# Editing a nanobody against an Absicoccus acetyltransferase

The target, a GNAT family N-acetyltransferase from Absicoccus: MSLEVRKANVDDFPRVRYFYQYCEKHGDQVHTLEKINDDMLREAVENEKVYLCFQEDNLIGAMILKVEERKAWITHIAIHPAFFGRGILNMMVQYALDHLQANNITNVQLFIPEDNIQQANMFKNLGFKPGTGSWLEYLFEE

The starting nanobody: QVQLQESGGGLVQPGGSLRLSCAASGTTFKNSRQGWYRQAPGKERELVASIGSKGMFIYAESVEGRFTISRDNVKNTLYLQMNSLKPEDTAMYYCRDKKSRSWGQGTQVTVSS

In silico complex, binder last:
Amino acid sequence: MSLEVRKANVDDFPRVRYFYQYCEKHGDQVHTLEKINDDMLREAVENEKVYLCFQEDNLIGAMILKVEERKAWITHIAIHPAFFGRGILNMMVQYALDHLQANNITNVQLFIPEDNIQQANMFKNLGFKPGTGSWLEYLFEE
Amino acid sequence: QVQLQESGGGLVQPGGSLRLSCAASGTTFKNSRQGWYRQAPGKERELVASIGSKGMFIYAESVEGRFTISRDNVKNTLYLQMNSLKPEDTAMYYCRDKKSRSWGQGTQVTVSS
């Protein structure tokens, strides 16, 4: 199996937006911090944070890599539903880890919702471990 | 002690070809993932191509159809066949083995008319 990877550029925004919308409606996504919206996605594309995965010119995967100093987050991993169960998620995450390590990142994090045990186990098999802290939220209400 | 030694770089004209090799000692490429990475001055190090233990391939889209990664498990050697070279391919090329977490020292590829 052969995959091609590149960063999204600004000309890709409509295609990437449609892809995430399609995956949200028809499949699973890995969300780490926040739901995707047009403003967030446009910022990520403009700042070269979005990575696209292709097979024979078909967009089949996307993810966002956020970097601050020597830390990084993998967020919003989406895979085309027709490609589930083919190891695409594994390959995309391995690419991200290798790319980030090659560029001096020492800590890579992602968020898995508590009730998604299947995804949590998949990432544990890739070498991720539970963090040493707690995730705490303060939600403002009207 | 793990050592990765790249070779095959050089100066070539646009449209030319080169074949890079990475010979390994102190580790076995079989059952591990290897890759070729490149870095141009002032740029981040980027994946060019990688090959899994069971023939799963990842390419940078910019080299798709022009570059081919391969591995000889008997010789414990990784290859990158580079065809239709462009000035944008100019960089230091590095071999990586994931299992040993090792990098080679790099081989320079320069594409210039």
């Amino acid at each position: 199996m052969s995959l091609e990877v590149r960063k999204a550029n600004v000309d890709d925004f409509p295609r990437v937006r449609y892809f995430y919308q399609y995956c949200e409606k028809h499949g699973d996504q890995v969300h780490t911090l926040e739901k995707i919206n047009d403003d967030m996605l446009r910022e990520a594309v403009e700042n070269e944070k979005v990575y696209l995965c292709f097979q024979e010119d078909n967009l089949i995967g996307a993810m966002i890599l956020k970097v601050e100093e020597r830390k990084a987050w993998i967020t919003h991993i989406a895979i085309h539903p027709a490609f589930f169960g083919r190891g695409i998620l594994n390959m995309m995450v391995q690419y991200a880890l290798d790319h980030l390590q090659a560029n001096n990142i020492t800590n890579v994090q992602l968020f898995i919702p508590e009730d998604n045990i299947q995804q949590a186990n998949m990432f544990k098999n890739l070498g991720f471990k539970p963090g040493t802290g707690s995730w705490l939220e303060y939600l403002f209400e009207e | 002690q793990v050592q990765l030694q790249e070779s095959g770089g050089g100066l070539v004209q646009p449209g030319g070809s080169l074949r890079l090799s990475c010979a390994a000692s102190g580790t076995t490429f079989k059952n591990s993932r290897q890759g070729w990475y490149r870095q141009a001055p002032g740029k981040e190090r980027e994946l060019v191509a990688s090959i899994g233990s069971k023939g799963m391939f990842i390419y940078a889209e910019s080299v798709e159809g022009r570059f081919t990664i391969s591995r000889d498990n008997v010789k414990n050697t990784l290859y990158l066949q580079m065809n239709s070279l462009k000035p944008e391919d100019t960089a230091m090329y590095y071999c990586r083995d994931k299992k040993s977490r090792s990098w080679g020292q790099g081989t320079q590829v320069t594409v210039s008319s």

The site combined the target's N-terminal strand, Ser2 to Lys7, with a helical face running from Ile88 to Asn103. The binder's CDR2 and the framework just after it lay along the strand, sharing backbone hydrogen bonds with it. CDR1, CDR3 and other framework residues met the helix. Nanobody positions are numbered sequentially, without an antibody scheme.

All structures and binding outcomes here were computed, not measured. Each candidate was made from, and compared with, the best design so far, called the parent sequence.

## Candidate 1: F57L+R96S

F57L+R96S yielded a binder predicted to grip the target about as firmly as the parent sequence. In CDR2, Leu57 kept phenylalanine's backbone bonds to target Met1 and Leu3. In CDR3, Ser96 gave up arginine's salt bridge to target Asp98 and hydrogen bond to Gln101, at no evident net cost. Neither edit was kept.

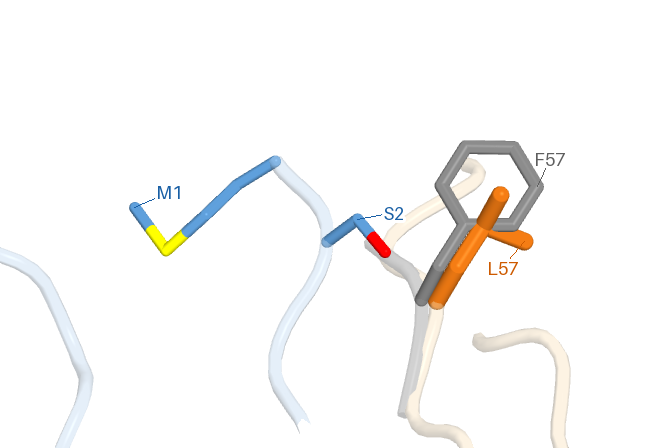
F57L beside target Met1 and Ser2, with the old side chain gray, the new one orange and target residues blue. Throughout, dashed lines are the polar contacts of just the one model drawn; the discussion ignores those that don't recur across predictions.

## Candidate 2: Y59W

Y59W reinforced the predicted interaction. Like tyrosine, this CDR2 tryptophan made backbone bonds to target Leu3 and Val5, but it also hydrogen-bonded to Ser2 and rested against Glu4. The larger ring's reach along the strand may explain the gain in this background. Y59W entered the parent sequence.

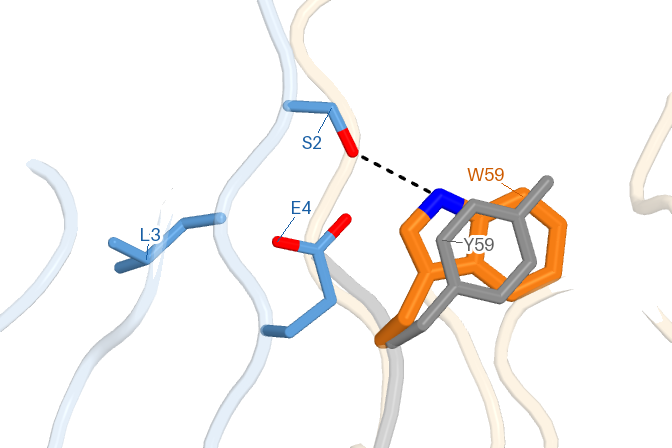
Y59W beside target Ser2, Leu3 and Glu4.

## Candidate 3: K98S

K98S neither helped nor hurt modelled binding. This CDR3 position traded a salt bridge with target Asp98 for a hydrogen bond to it and a contact with Gln94, while other contacts shifted. A small polar group apparently served as well as a charge. The edit was set aside.

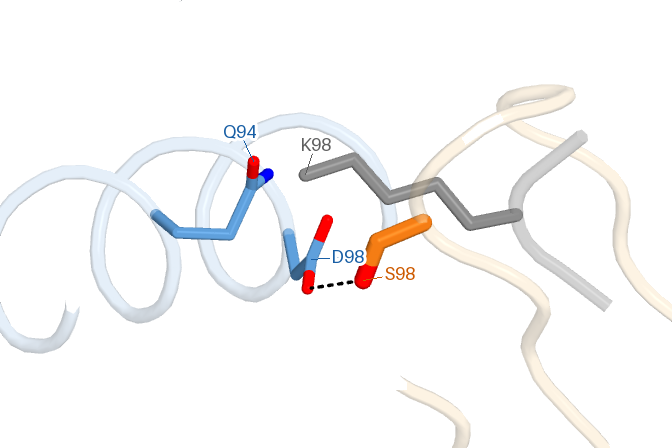
K98S with target Gln94 and Asp98.

## Candidate 4: R33T+G55Q+R96N

R33T+G55Q+R96N was a large predicted loss for binding and was dropped. The complex could not be modelled reliably, so the new contacts were unknown. The edits removed CDR1's Arg33, which had hydrogen-bonded to target Gln94, CDR3's Arg96, and a flexible CDR2 glycine near target Met1. Their effects could not be separated.

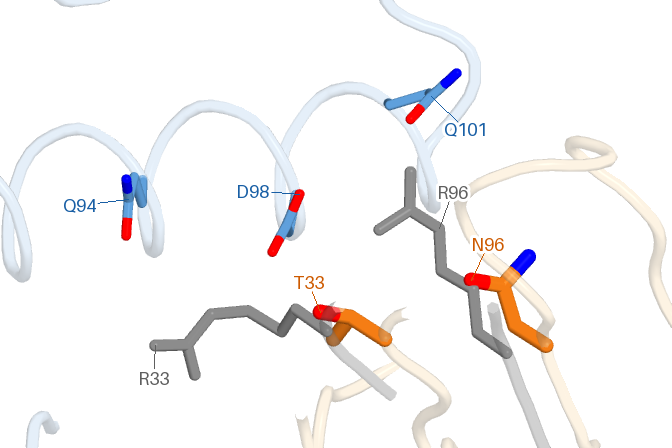
R33T and R96N with target Gln94, Asp98 and Gln101.

## Candidate 5: R33E+G55N+F57L

With R33E+G55N+F57L in place, the target was predicted to be engaged far worse, and the parent sequence stayed. Again, no trustworthy arrangement emerged. Since F57L had been tolerated earlier, suspicion fell on the binder's new acid near target Asp98, or on losing Gly55, which may allow a backbone turn that other residues resist.

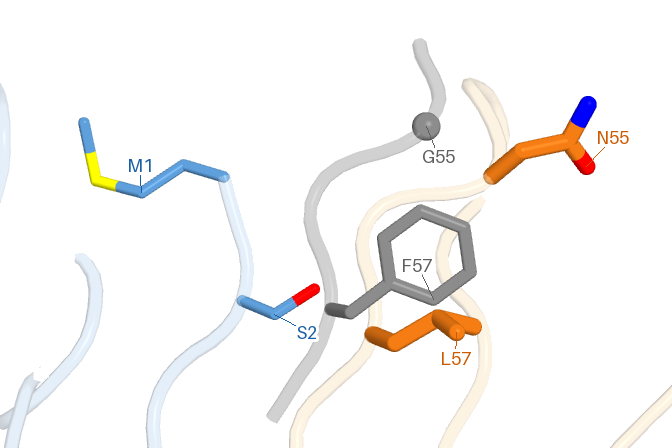
F57L and G55N near target Met1 and Ser2.

## Candidate 6: K54N+F57L

The K54N+F57L variant, modelled with the target, appeared to be a stronger binder, and both edits were kept. The contacts did not explain why. CDR2 position 54 had no lasting contact before or after, Leu57 preserved the backbone pairing, and the binder's Trp59 actually lost its hydrogen bond to target Ser2.

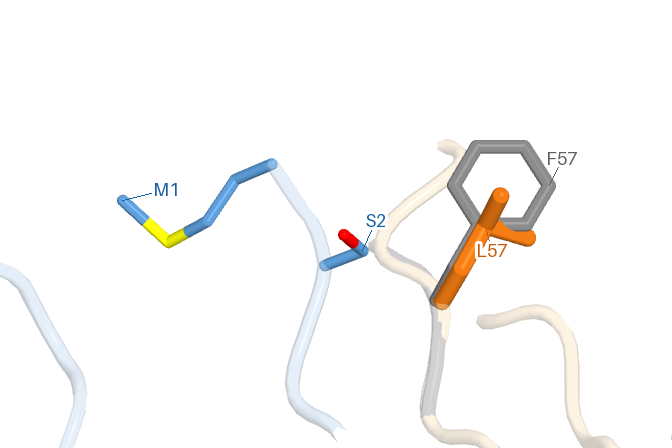
F57L next to target Met1 and Ser2.

## Candidate 7: G52F+I58L+K98S

G52F+I58L+K98S produced a binder predicted to hold the target far more firmly. In CDR2, Phe52 lay against target Met91 and Gln94, where glycine had offered nothing. Leu58 kept isoleucine's contacts with Met91 and Tyr95 and also reached Leu3, Glu4 and Val5, spanning helix and strand. Ser98 hydrogen-bonded to target Asp98.

K98S alone had been neutral, so fuller hydrophobic packing by CDR2 was the likelier cause. All three edits were carried forward.

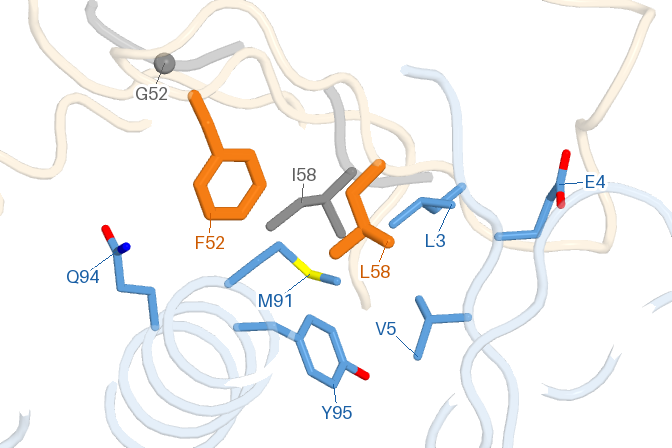
I58L and G52F against target Leu3, Val5, Met91, Gln94 and Tyr95.

## Candidate 8: R33D+W59Y

R33D+W59Y left the predicted interaction essentially undisturbed. Binder Arg33 had by now formed a salt bridge with target Asp98 alongside its Gln94 contacts, whereas Asp33 only grazed Gln94. Tyr59 lost the hydrogen bond to target Ser2 but kept the backbone pairing. These polar contacts seemed dispensable in this background. The parent sequence was unchanged.

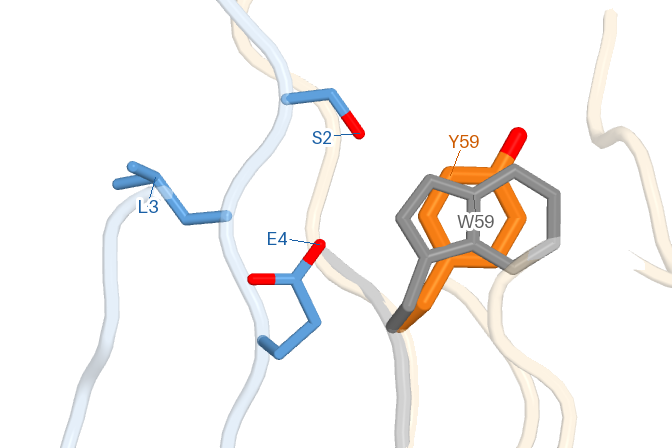
W59Y along target Ser2, Leu3 and Glu4.

## Candidate 9: L58F

L58F hurt modelled binding badly and was rejected. Phenylalanine still met target Leu3, Val5, Met91 and Tyr95, lost Glu4, and reached Cys53 and Met92. Reaching further was evidently no advantage: the rigid ring probably fitted the space between strand and helix less comfortably than leucine.

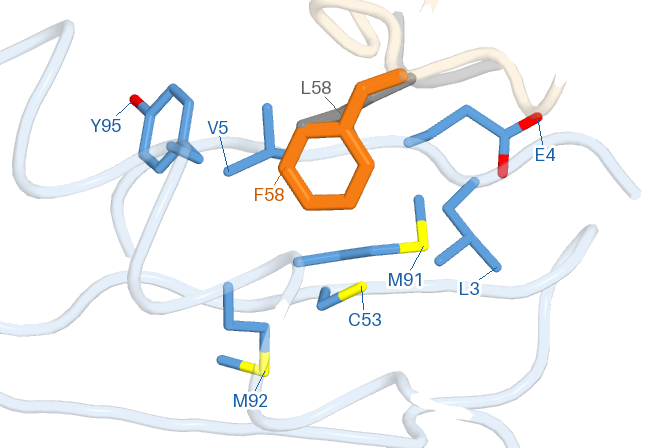
L58F among target Leu3, Val5, Cys53, Met91, Met92 and Tyr95.

## Candidate 10: R33K+M56R+L58Y

R33K+M56R+L58Y was a heavy predicted loss and was discarded. The model found no dependable placement for the binder. Lys33 conserved the charge, but Tyr58 put another ring where phenylalanine had fared poorly. Arg56 brought a charge to a CDR2 position whose methionine had touched target Met1, Ile88 and Met91. Either could have disrupted the hydrophobic patch.

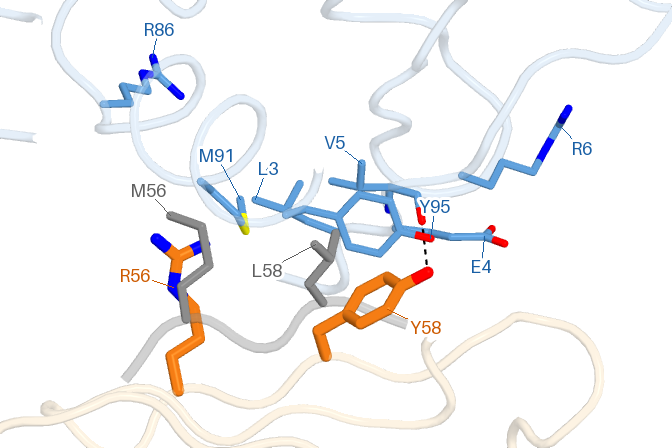
L58Y and M56R near target Leu3, Val5, Arg86, Met91 and Tyr95.

## Candidate 11: M56I+W59Y+R101G

With M56I+W59Y+R101G, the target was engaged better in the prediction, and all three edits joined the parent sequence. Ile56 kept methionine's contact with target Met91 and exchanged Met1 and Ile88 for Leu3. Tyr59 retained the backbone bonds, and CDR3 position 101 only brushed target Gln101 before and after. A compact hydrophobe between Leu3 and Met91 may have helped, but no candidate isolated it.

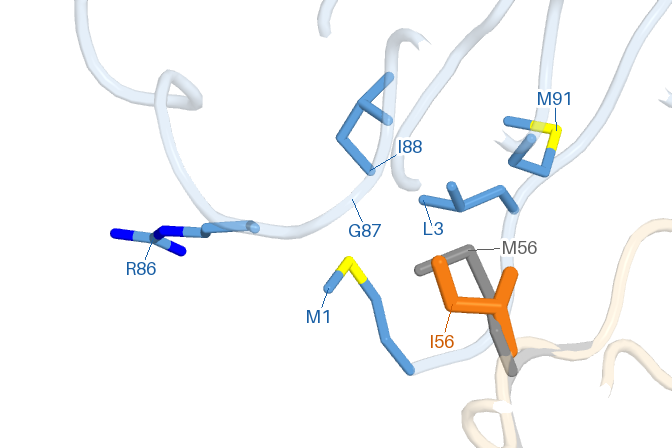
M56I with target Met1, Leu3, Ile88 and Met91.

## Candidate 12: R33L+L58I

Modelled in complex, the R33L+L58I variant looked a much weaker binder and was not kept. Leu33 still touched target Gln94 but could not form the Asp98 salt bridge. Ile58 held Val5 and Met91 while losing Leu3, Glu4 and Tyr95. Because the salt bridge had seemed expendable in candidate 8, isoleucine's different branching was a plausible cause, though Leu33 may have contributed.

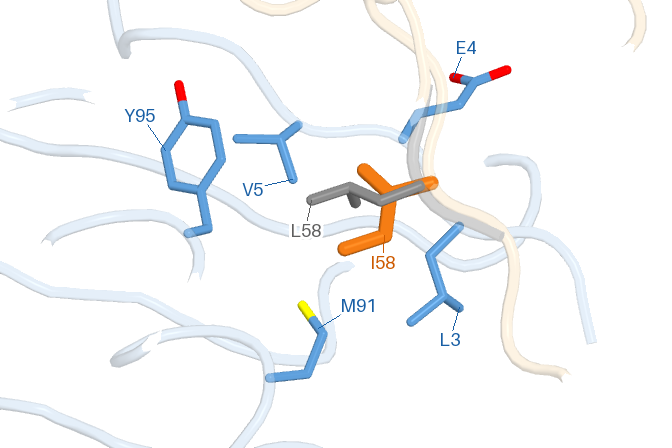
L58I facing target Leu3, Glu4, Val5, Met91 and Tyr95.

## Candidate 13: R33L+Y59V+G101D

R33L+Y59V+G101D gave a binder expected to grip far less firmly, so it was dropped. Leu33 again lacked the salt bridge, Val59 kept the backbone pairing, and Asp101 hardly met the target. Elsewhere, binder Ile56 lost target Met91 and binder Arg96 lost target Gln101. Removing the ring at 59 or adding an acid near the helix may have mattered, but Leu33, shared with the previous candidate, was also suspect.

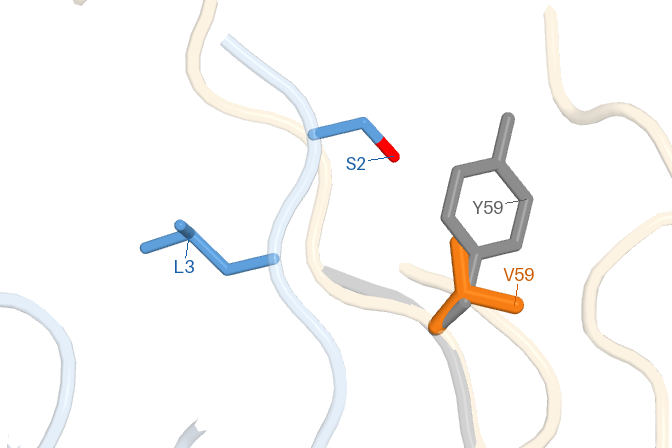
Y59V beside target Ser2 and Leu3.

## Candidate 14: S32D+R33D+F52N

S32D+R33D+F52N undermined the predicted interaction and was not adopted. CDR1 position 32 stayed clear of the target, and Asp33 touched target Gln94 without bridging to Asp98. Asn52 only skimmed Met91, and binder Ile56 lost that contact too. As R33D had been tolerated before, replacing the hydrophobic ring with a small amide was the likelier problem.

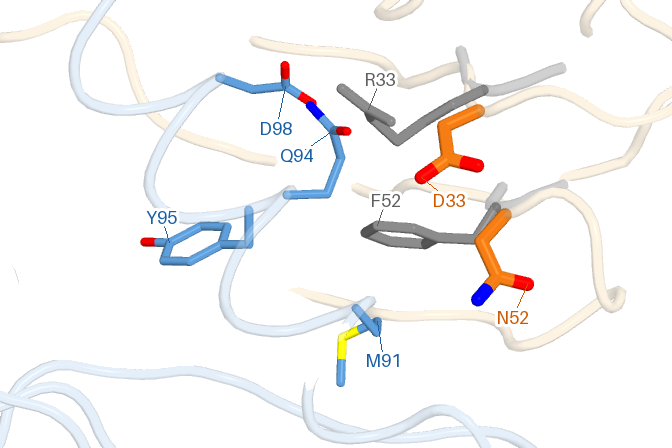
F52N and R33D near target Met91, Gln94, Tyr95 and Asp98.

## Candidate 15: L57D+L58Y+Y59A

L57D+L58Y+Y59A severely hurt modelled binding, and the parent sequence stood. No reliable complex was obtained. The edits rewrote the CDR2 stretch that had paired with target Met1, Leu3 and Val5. Aspartate and alanine favor strands less than the residues they replaced, and position 58 again carried a ring, so several causes were possible.

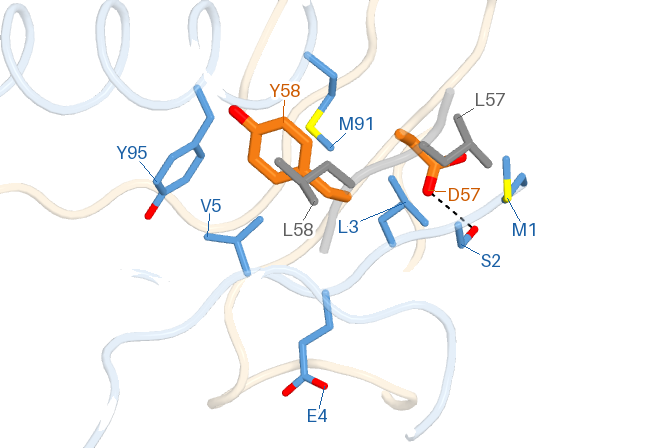
L58Y and L57D near target Met1, Leu3, Val5, Met91 and Tyr95.

## Candidate 16: K30R+S53G+S100R

K30R+S53G+S100R was predicted to be binding-neutral. These positions, in CDR1, CDR2 and CDR3 respectively, made no persistent target contact with either old or new side chains, which probably explained the indifference. The edits were not kept.

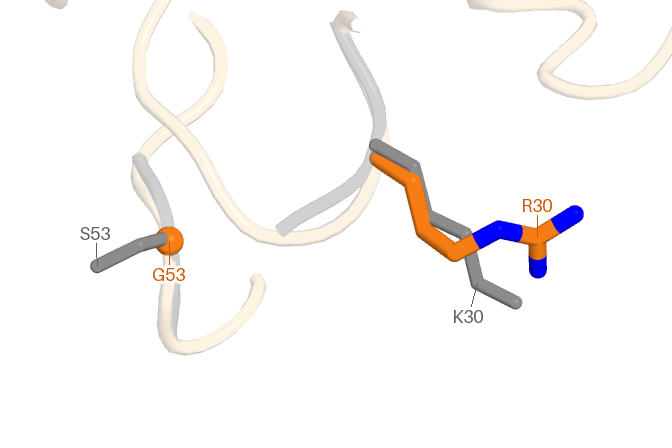
K30R and S53G, with no target residue close enough to draw.

## Candidate 17: T28N+F29P+K30N

With T28N+F29P+K30N in place, the modelled target was engaged about as well as by the parent sequence, which was retained. This part of CDR1 stayed off the interface before and after, presumably why even a backbone-restricting proline was tolerated.

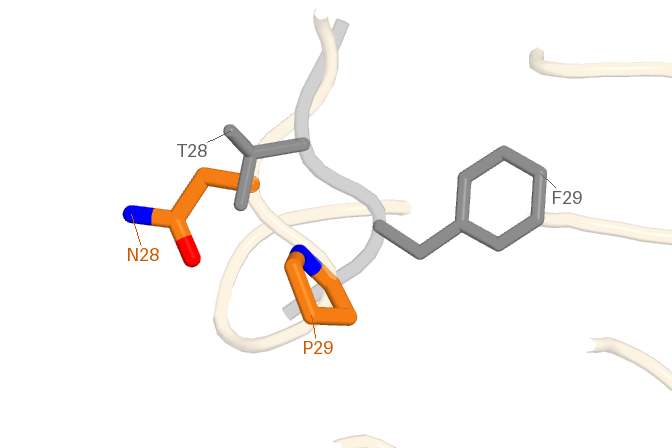
T28N and F29P, with no target residue within drawing range.

## Candidate 18: F52T

The modelled F52T variant appeared to be a weaker binder and was rejected. Threonine still touched target Met91 but lost Gln94, and a regained hydrogen bond from binder Arg33 to Gln94 did not compensate. This lone edit supported the idea that position 52 benefited from a large hydrophobic side chain covering the helix.

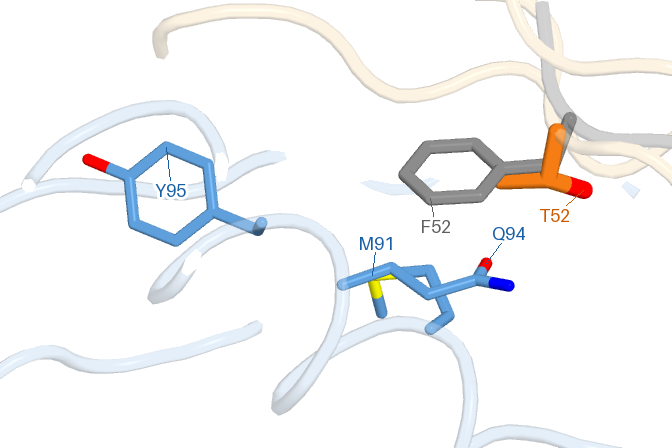
F52T opposite target Met91, Gln94 and Tyr95.

## The resulting design and what the target wants

The best design overall was candidate 11: QVQLQESGGGLVQPGGSLRLSCAASGTTFKNSRQGWYRQAPGKERELVASIFSNGILLYAESVEGRFTISRDNVKNTLYLQMNSLKPEDTAMYYCRDSKSGSWGQGTQVTVSS

It differed from the start by G52F+K54N+M56I+F57L+I58L+K98S+R101G, with position 59 back at tyrosine. Its interface was modelled with confidence, and its predicted binding was far better than the starting nanobody's.

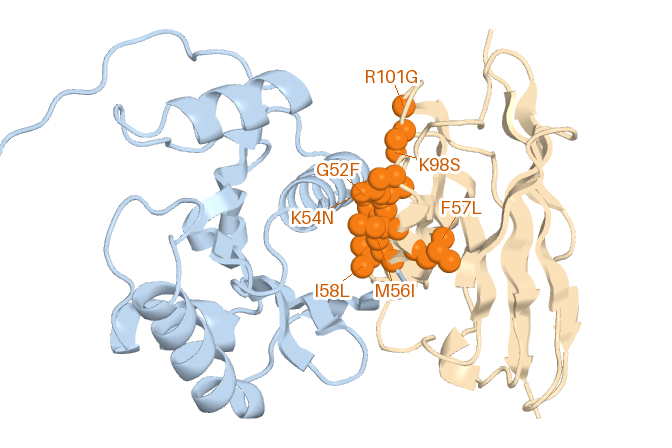
The final complex, with the target pale blue, the binder pale orange and side chains that differ from the start as orange spheres.

The predictions favor a CDR2 that pairs with the target's first strand and fills the hydrophobic patch between that strand and the helix. Binder position 58 prefers leucine, touching target Leu3, Val5, Met91 and Tyr95. Position 52 prefers a large hydrophobe such as phenylalanine over Met91 and Gln94, and isoleucine suits 56. Positions 57 and 59 bond through the backbone, with leucine or phenylalanine accepted at 57 and tyrosine or tryptophan at 59.

Around this core, binder Arg33, Arg96 and Ser98 meet target Asp98, though their salt bridges and hydrogen bonds seem secondary. Framework Glu44 and Glu61 pair with target Lys7 and Arg6, while Leu47 covers Tyr95 and Arg45 and Trp103 cover Ala102. These framework positions were never varied.

The predictions most clearly argue against an aromatic ring at 58 and a small polar residue at 52. Isoleucine at 58, leucine at 33, replacing Gly55, charges at 56 or 57 and small residues at 59 also deserve caution, although those edits were only tested in combination.